How does a small protein grip a surface made mostly of loops? This site on a KANL3/Tex30 alpha/beta hydrolase-like domain-containing protein mixes glycines, prolines and charged side chains, so a binder has to accommodate polar and greasy groups side by side.

The target sequence is: MTTRTRTESVDTPAGEARITWHPVPARTAARLVLAVSHGAGGGIEARDLQALAAVLPAQGVTVALVEQPWRVAGKKVAAAPKVLDEGWRGLWPALAKPGPPVVAGGRSAGARVACRTAAELGAAGVLALAFPLHPPGRPEKSRAGELTGAGRPTLVVQGGRDPFGRPGEFPVPAAQEPYELVEVPYADHGFAVPKKADLTQDEALGVITGAVAAWLAGLPV

The starting design, a helical minibinder of 63 residues, is: MKKKVLENVQKGSGTSEKDSKRFVKYLKEDLGSLVKALDESDDDDAVAEIYFSQLSKYLGENN

The predicted pose of the binder on its target:
């Protein structure tokens, strides 16, 4: 019998945030906390976040799905990046309180927050889902420096058709600050796959959960 | 609505002009949300994320 999900409100300097905890099964010890936040245009209902929360707790990973203050307040779009970082910093003590090491992560805008703050917060690693390498149509406006400069072990999971940056656009990892990248074939920025693709939607989600599980198992904690 | 941001997002989408016109018709009920996002956001990524979320739903319904 698995432990129930539960929701916790957290006051931050950027406003009230919310954590939805997906704990490991009863009578087992969590090895890690994976804390993941949503993108700029949606919430924790995103299919990648939900898939991770469904799969990883059985593998000893507590999953914390994080809602930024702008989302809790009912706004339709994200606050400015500085405000997102402020909210995430304010949430971090609550994410760390259970005791296991915390992997900082998120999708899209949330992945950028995780990359920008991981070193200062002492995160055990960074999970970047659908990293927005550049705005669509603006490849010259790269954010690659946030990814390569995260200062912690990093996994990128990226859709093959992501308009914010296809896997082949990502910089070659430097030997001193390596990151890993896993492609989800055919997938867009939301990890949706076309019905006619050789990969089903469930298989695409399986690529995500499989890659993250393997990476977390190898993480030195 | 910030015309330049929308133009860049559509350029990055890779959709044909025909499919873009069909998509705009599909957005009729959700266009207000995009306008509000443009008014409330200083971040082009928020606009782009909303656009591509809606486009993904549209293409999923029409594949």
């Amino acid at each position: 019998m698995t432990t129930r999900t539960r929701t916790e409100s957290v006051d931050t300097p950027a406003g009230e945030a919310r954590i939805t905890w997906h704990p490991v099964p009863a009578r087992t010890a969590a090895r890690l906390v994976l804390a993941v936040s949503h993108g700029a245009g949606g919430g924790i209902e995103a299919r990648d976040l939900q898939a991770l929360a469904a799969v990883l707790p059985a593998q000893g990973v507590t999953v914390a799905l994080v809602e930024q203050p702008w989302r809790v307040a009912g706004k339709k779009v994200a606050a400015a990046p500085k405000v997102l970082d402020e909210g995430w910093r304010g949430l971090w003590p609550a994410l760390a309180k259970p005791g296991p090491p915390v992997v900082a992560g998120g999708r899209s805008a949330g992945a950028r927050v995780a990359c920008r703050t991981a070193a200062e917060l002492g995160a055990a690693g960074v999970l970047a889902l659908a990293f927005p390498l550049h705005p669509p149509g603006r490849p010259e406006k790269s954010r690659a420096g946030e990814l390569t400069g995260a200062g912690r072990p990093t996994l990128v999971v990226q859709g093959g058709r992501d308009p914010f940056g296809r896997p082949g656009e990502f910089p070659v990892p430097a030997a001193q600050e390596p990151y890993e990248l896993v492609e989800v074939p055919y997938a867009d920025h939301g990890f949706a796959v076309p019905k006619k693709a050789d990969l089903t939607q469930d298989e695409a989600l399986g690529v995500i959960t499989g890659a993250v599980a393997a990476w977390l198992a190898g993480l030195p904690v | 609505m910030k015309k330049k941001v929308l133009e860049n997002v559509q350029k990055g989408s890779g959709t044909s002009e025909k499919d873009s016109k069909r998509f705009v018709k599909y957005l009729k009920e959700d266009l207000g949300s995009l306008v509000k996002a443009l008014d409330e956001s200083d971040d082009d990524d928020a606009v782009a994320e909303i656009y591509f979320s809606q486009l993904s739903k549209y293409l999923g319904e029409n594949n």

Every structure and binding outcome here is computed rather than measured. Each mutant is built on the running best and compared with it.

What does Asp45Met do? In the binder's fourth helix, Asp45 forms salt bridges with target Arg112 and Arg143 and rests against Phe164. The change is predicted to be harmful, so the starting design stays. The mutant cannot be placed reliably on the target, perhaps because this version of the binder depends on those charge pairs.

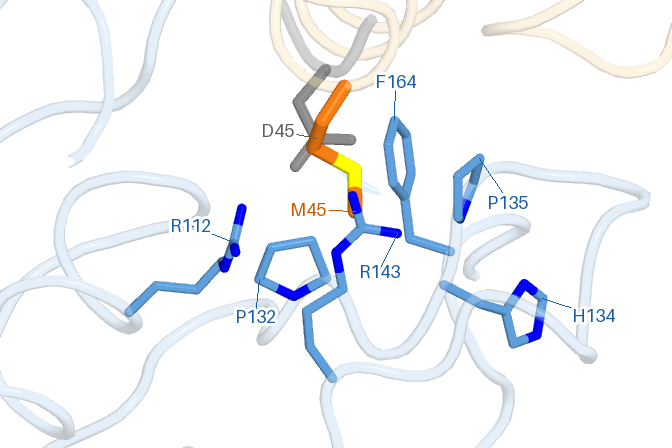
Asp45Met, with the old side chain in gray, the new one in orange, and target residues including Arg112, Arg143 and Phe164 in blue. Only one of the repeated predictions is pictured each time, with dashes for its possible hydrogen bonds; only those that persist from model to model count as bonds in the text.

How does Leu38Met fare? Leu38, in the binder's third helix, has no consistent contact with the target. Methionine is predicted to be strongly advantageous, and this mutant becomes the running best. Met38 only grazes target Val77, while binder Ala37 gains contact with target Lys76 and binder Glu49 loses a hydrogen bond to target Gly41. These small shifts do not explain so large a gain.

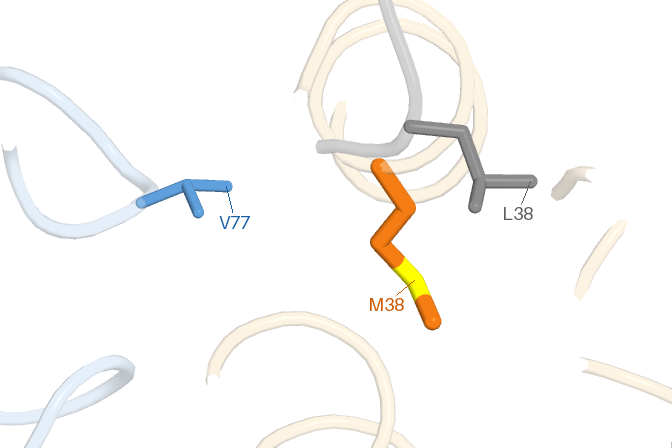
Leu38Met beside target Val77.

What about Leu34Gln, in the same helix? Binder Leu34 lies against target Lys76. The change is predicted to be harmless but brings no gain, so leucine stays. Gln34 hydrogen-bonds to the Lys76 backbone, and binder Glu49 and Ser53 bond to the backbone of target Gly41, which binder Ile50 no longer touches. The new polar contacts may simply offset the lost packing.

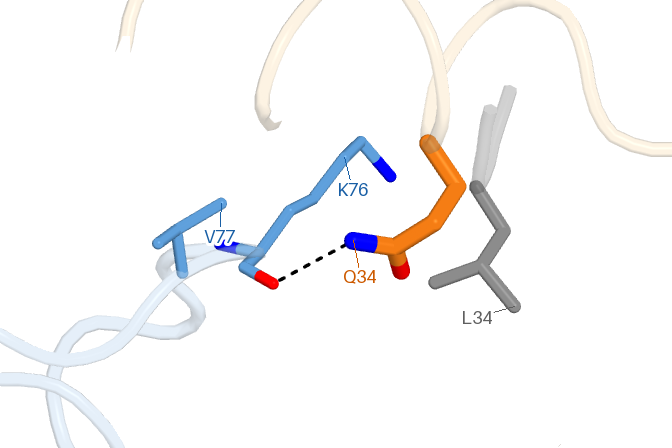
Leu34Gln with target Lys76 and Val77.

Does Leu34Ile make a difference? It replaces the leucine touching target Lys76 with an isomer. This is predicted to be damaging and is dropped. Ile34 scarcely reaches the lysine, suggesting that shape matters here more than greasiness alone.

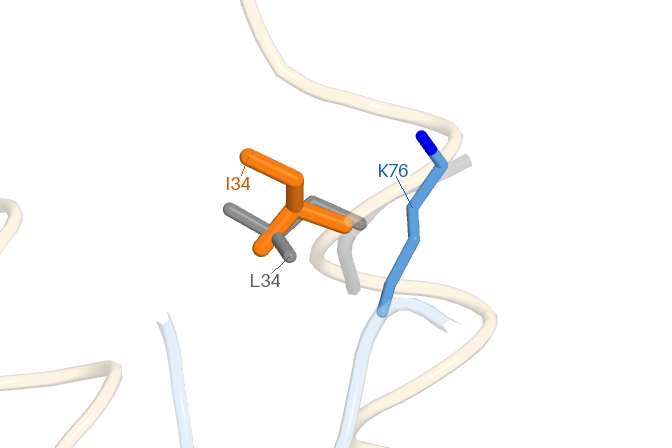
Leu34Ile next to target Lys76.

What happens with Leu34Phe? An aromatic ring now takes leucine's place beside target Lys76. The mutant is predicted to be very harmful, and Leu34 remains. Phe34 keeps no consistent target contact, possibly because the rigid ring fits poorly where leucine or a flexible glutamine can sit.

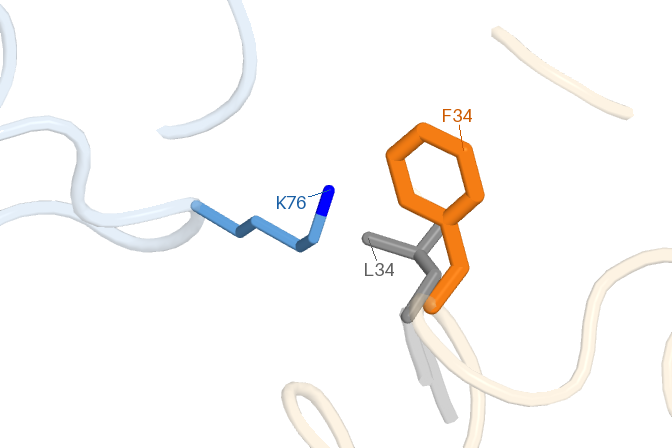
Leu34Phe with target Lys76.

How do Glu49Lys and Gly60Ala behave together? Both lie in the binder's fourth helix. Glu49 touches target Gly39 and Ala40 and hydrogen-bonds to the Ala40 backbone and Ser108, while Gly60 brushes target Lys195. The pair is predicted to be severely damaging and is discarded. No reliable bound arrangement emerges. Lysine cannot accept hydrogen bonds as glutamate does, which is a plausible cause, although neither change is tested alone.

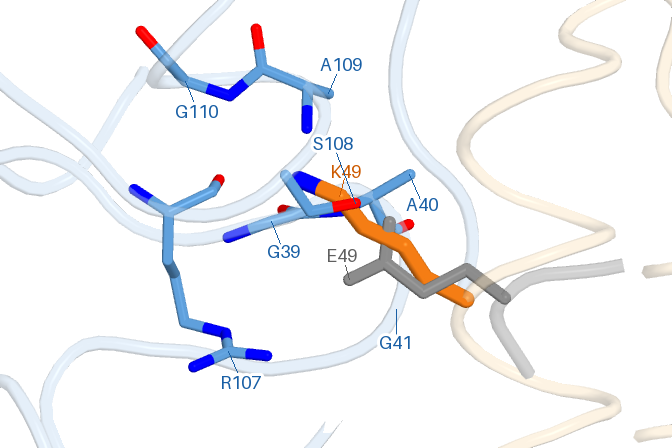
Glu49Lys, laid onto the earlier design's pose, near target Gly39, Ala40 and Ser108.

What comes of Asp30Asn? Asp30, in the binder's second helix, makes no lasting contact with the target. The change is predicted to be helpful and joins Met38 in the running best. Asn30 has no lasting contact either, so the interface offers no explanation for the benefit of removing this negative charge.

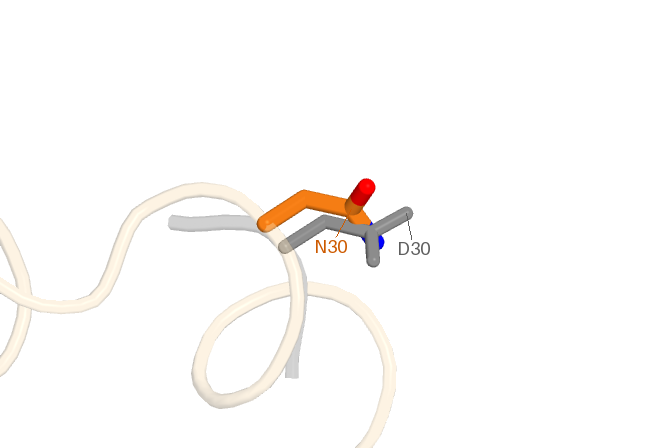
Asp30Asn, with no target residue close enough to be drawn.

And Leu34Asp? This swaps the binder leucine resting on target Lys76 for a short acid. It is predicted to be highly damaging, so it is not kept. Asp34 still touches Lys76, but forms no salt bridge. Among other shifts, binder Asn8 moves from target Arg138 to Pro136 and Gly137. One possible cost is partly burying a charge without a partner, which neutral glutamine would avoid.

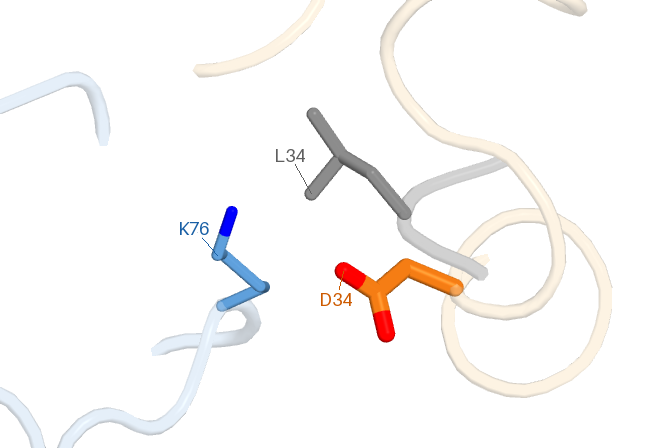
Leu34Asp near target Lys76, with the old binder laid onto the new pose.

What is the effect of Ile50Leu? Ile50, in the binder's fourth helix, contacts target Gly41 and Val77. Leucine is predicted to be harmful, and isoleucine stays. Leu50 retains only the Gly41 contact. Moving the side chain's branch farther from the backbone may spoil the local fit.

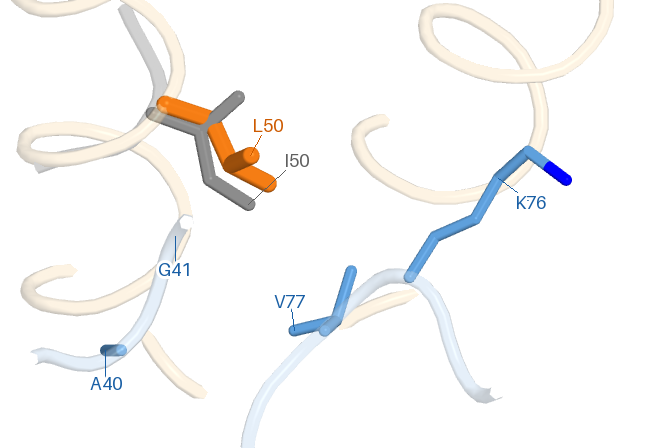
Ile50Leu among target Ala40, Gly41, Lys76 and Val77.

Where does Glu49Gln lead? The binder's glutamate sits against target Gly39 and Ala40, bonding to the Ala40 backbone and Ser108. Its neutral amide counterpart is predicted to be damaging and is set aside. Gln49 preserves those hydrogen bonds and touches target Ala40 and Phe164. The likely difference is charge, since backbone amides and a serine hydroxyl suit a carboxylate especially well.

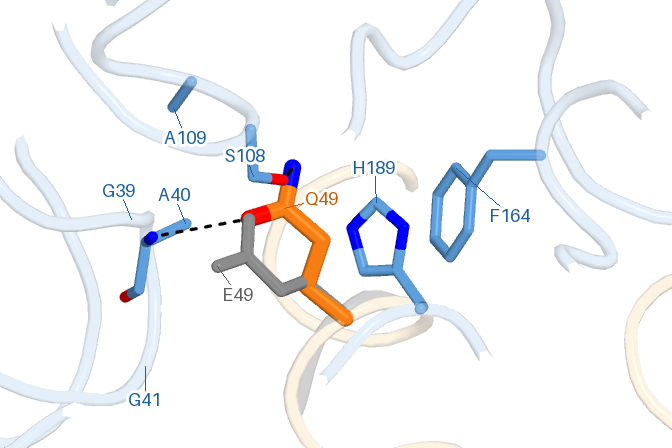
Glu49Gln with target Ala40, Ser108 and Phe164.

Does Gly12Ala matter? In the binder's first helix, Gly12 makes glancing contact with target Pro136, Gly137 and Pro163. Alanine is predicted to be tolerated, leaving the running best unchanged. The added methyl group settles against Pro136 while binder Lys11 loses contact with Gly137, which may amount to an even trade.

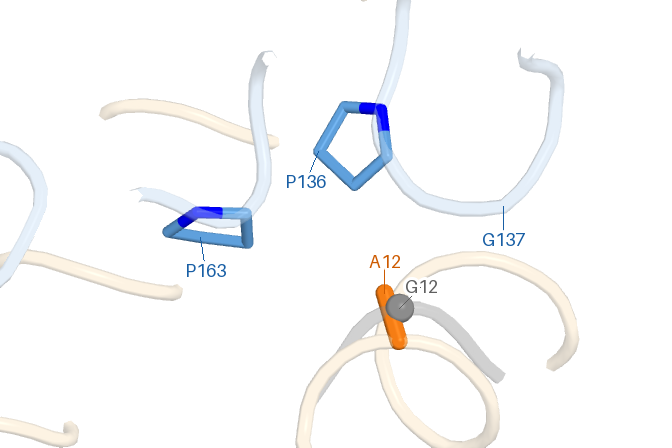
Gly12Ala beside target Pro136, Gly137 and Pro163.

What if Asp45Met is paired with Gly60Glu? In the running best, binder Asp45 pairs with target Arg112 and Arg143, and binder Gly60 just reaches target Lys195. The combination is predicted to be advantageous, and both changes are carried forward. Met45 nestles among target Pro132, His134, Pro135, Arg143 and Phe164, while Glu60 forms a salt bridge with target Arg47. Binder Asn8 also gains a hydrogen bond to the backbone of target Pro136.

Broader packing and a new charge pair may together outweigh the lost salt bridges. Asp45Met alone is predicted to harm the starting design, but that design also lacks Met38 and Asn30, so Glu60 cannot take sole credit.

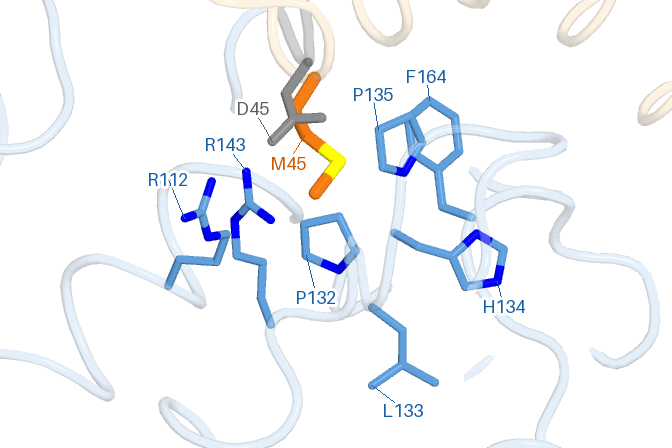
Asp45Met among target Pro132, His134, Pro135, Arg143 and Phe164.

What do Asn8Thr and Glu49Ile do together? Asn8, in the binder's first helix, bonds to the backbone of target Pro136 and touches Gly137. Binder Glu49 now bonds to target Ser108 and the backbones of Ala40 and Ala109. This mutant is predicted to be very harmful, and neither change is kept. Thr8 shifts to target Arg138, and Ile49 touches only target Phe164. Binder Ser53 also lets go of target Gly41. Lost hydrogen bonds probably contribute, though the blame cannot be divided between the changes.

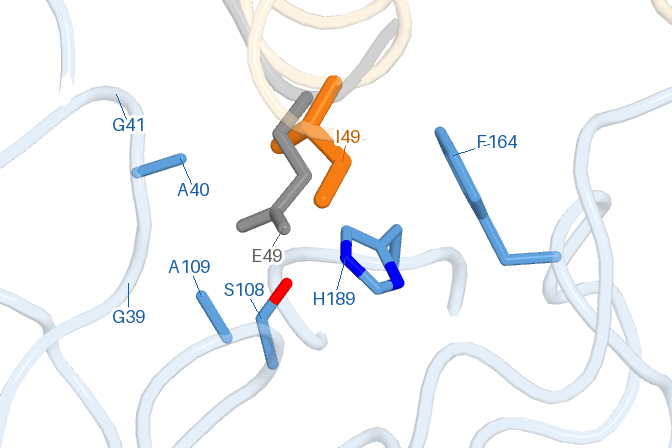
Glu49Ile with target Ala40, Ser108, Ala109 and Phe164.

How does Ile50Thr compare? Binder Ile50 now leans on target Val77. Threonine is predicted to be harmless, with no real gain, so isoleucine remains. Thr50 trades that contact for a hydrogen bond to the backbone of target Ala40. Like isoleucine, it branches right next to the backbone, which may preserve the fit.

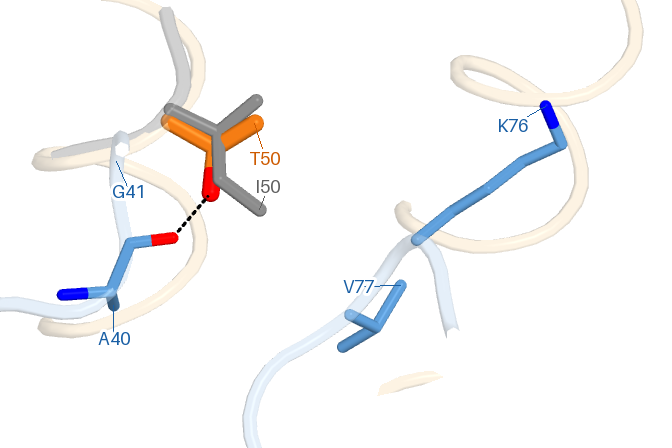
Ile50Thr near target Ala40 and Val77.

What follows from Ile50Asp? Here an acid replaces the binder isoleucine against target Val77. The change is predicted to be severely damaging and is rejected. The mutant has no dependable bound pose. Aspartate lacks the branching shared by isoleucine and threonine, and its charge may be costly to bury.

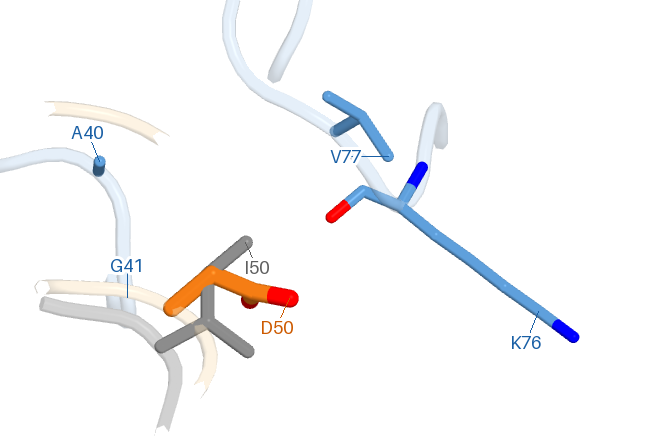
Ile50Asp with target Ala40, Gly41, Lys76 and Val77.

The best design overall carries Asp30Asn, Leu38Met, Asp45Met and Gly60Glu. Together they are predicted to be strongly advantageous over the start, and the interface is modelled with confidence.

Its sequence is: MKKKVLENVQKGSGTSEKDSKRFVKYLKENLGSLVKAMDESDDDMAVAEIYFSQLSKYLEENN

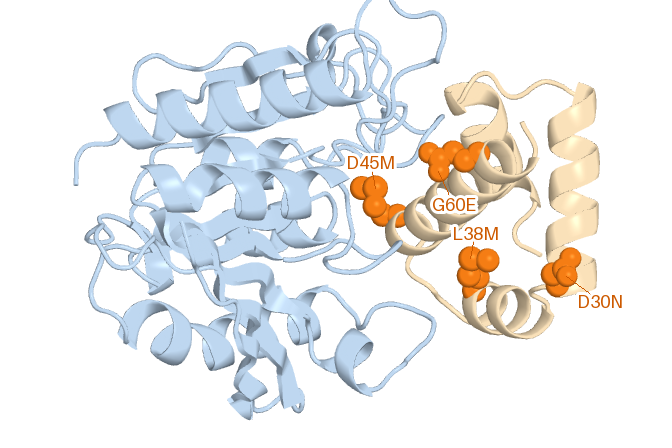
The whole final complex, with the target in pale blue, the binder in pale orange and the side chains that differ from the start as orange spheres.

The predictions favor a binder whose fourth helix carries most of the interface. At its center is Glu49, offering a carboxylate to target Ser108 and nearby backbone amides. Binder Ala48 and Phe52 cover target Phe164, and binder Ser53 bonds to target Gly41. A flexible, greasy Met45 against the target's proline-rich loop is favored in combination with an acidic Glu60 facing target Arg47. From the first helix, binder Asn8 and Val9 hold target Pro136. Binder Met38 and Asn30 are also favored, for reasons the contacts leave open.

Binder position 34 does best with leucine or glutamine, and position 50 with isoleucine or threonine. The predictions argue against isoleucine, phenylalanine or aspartate at 34, against leucine or aspartate at 50, and against giving up the negative charge at 49.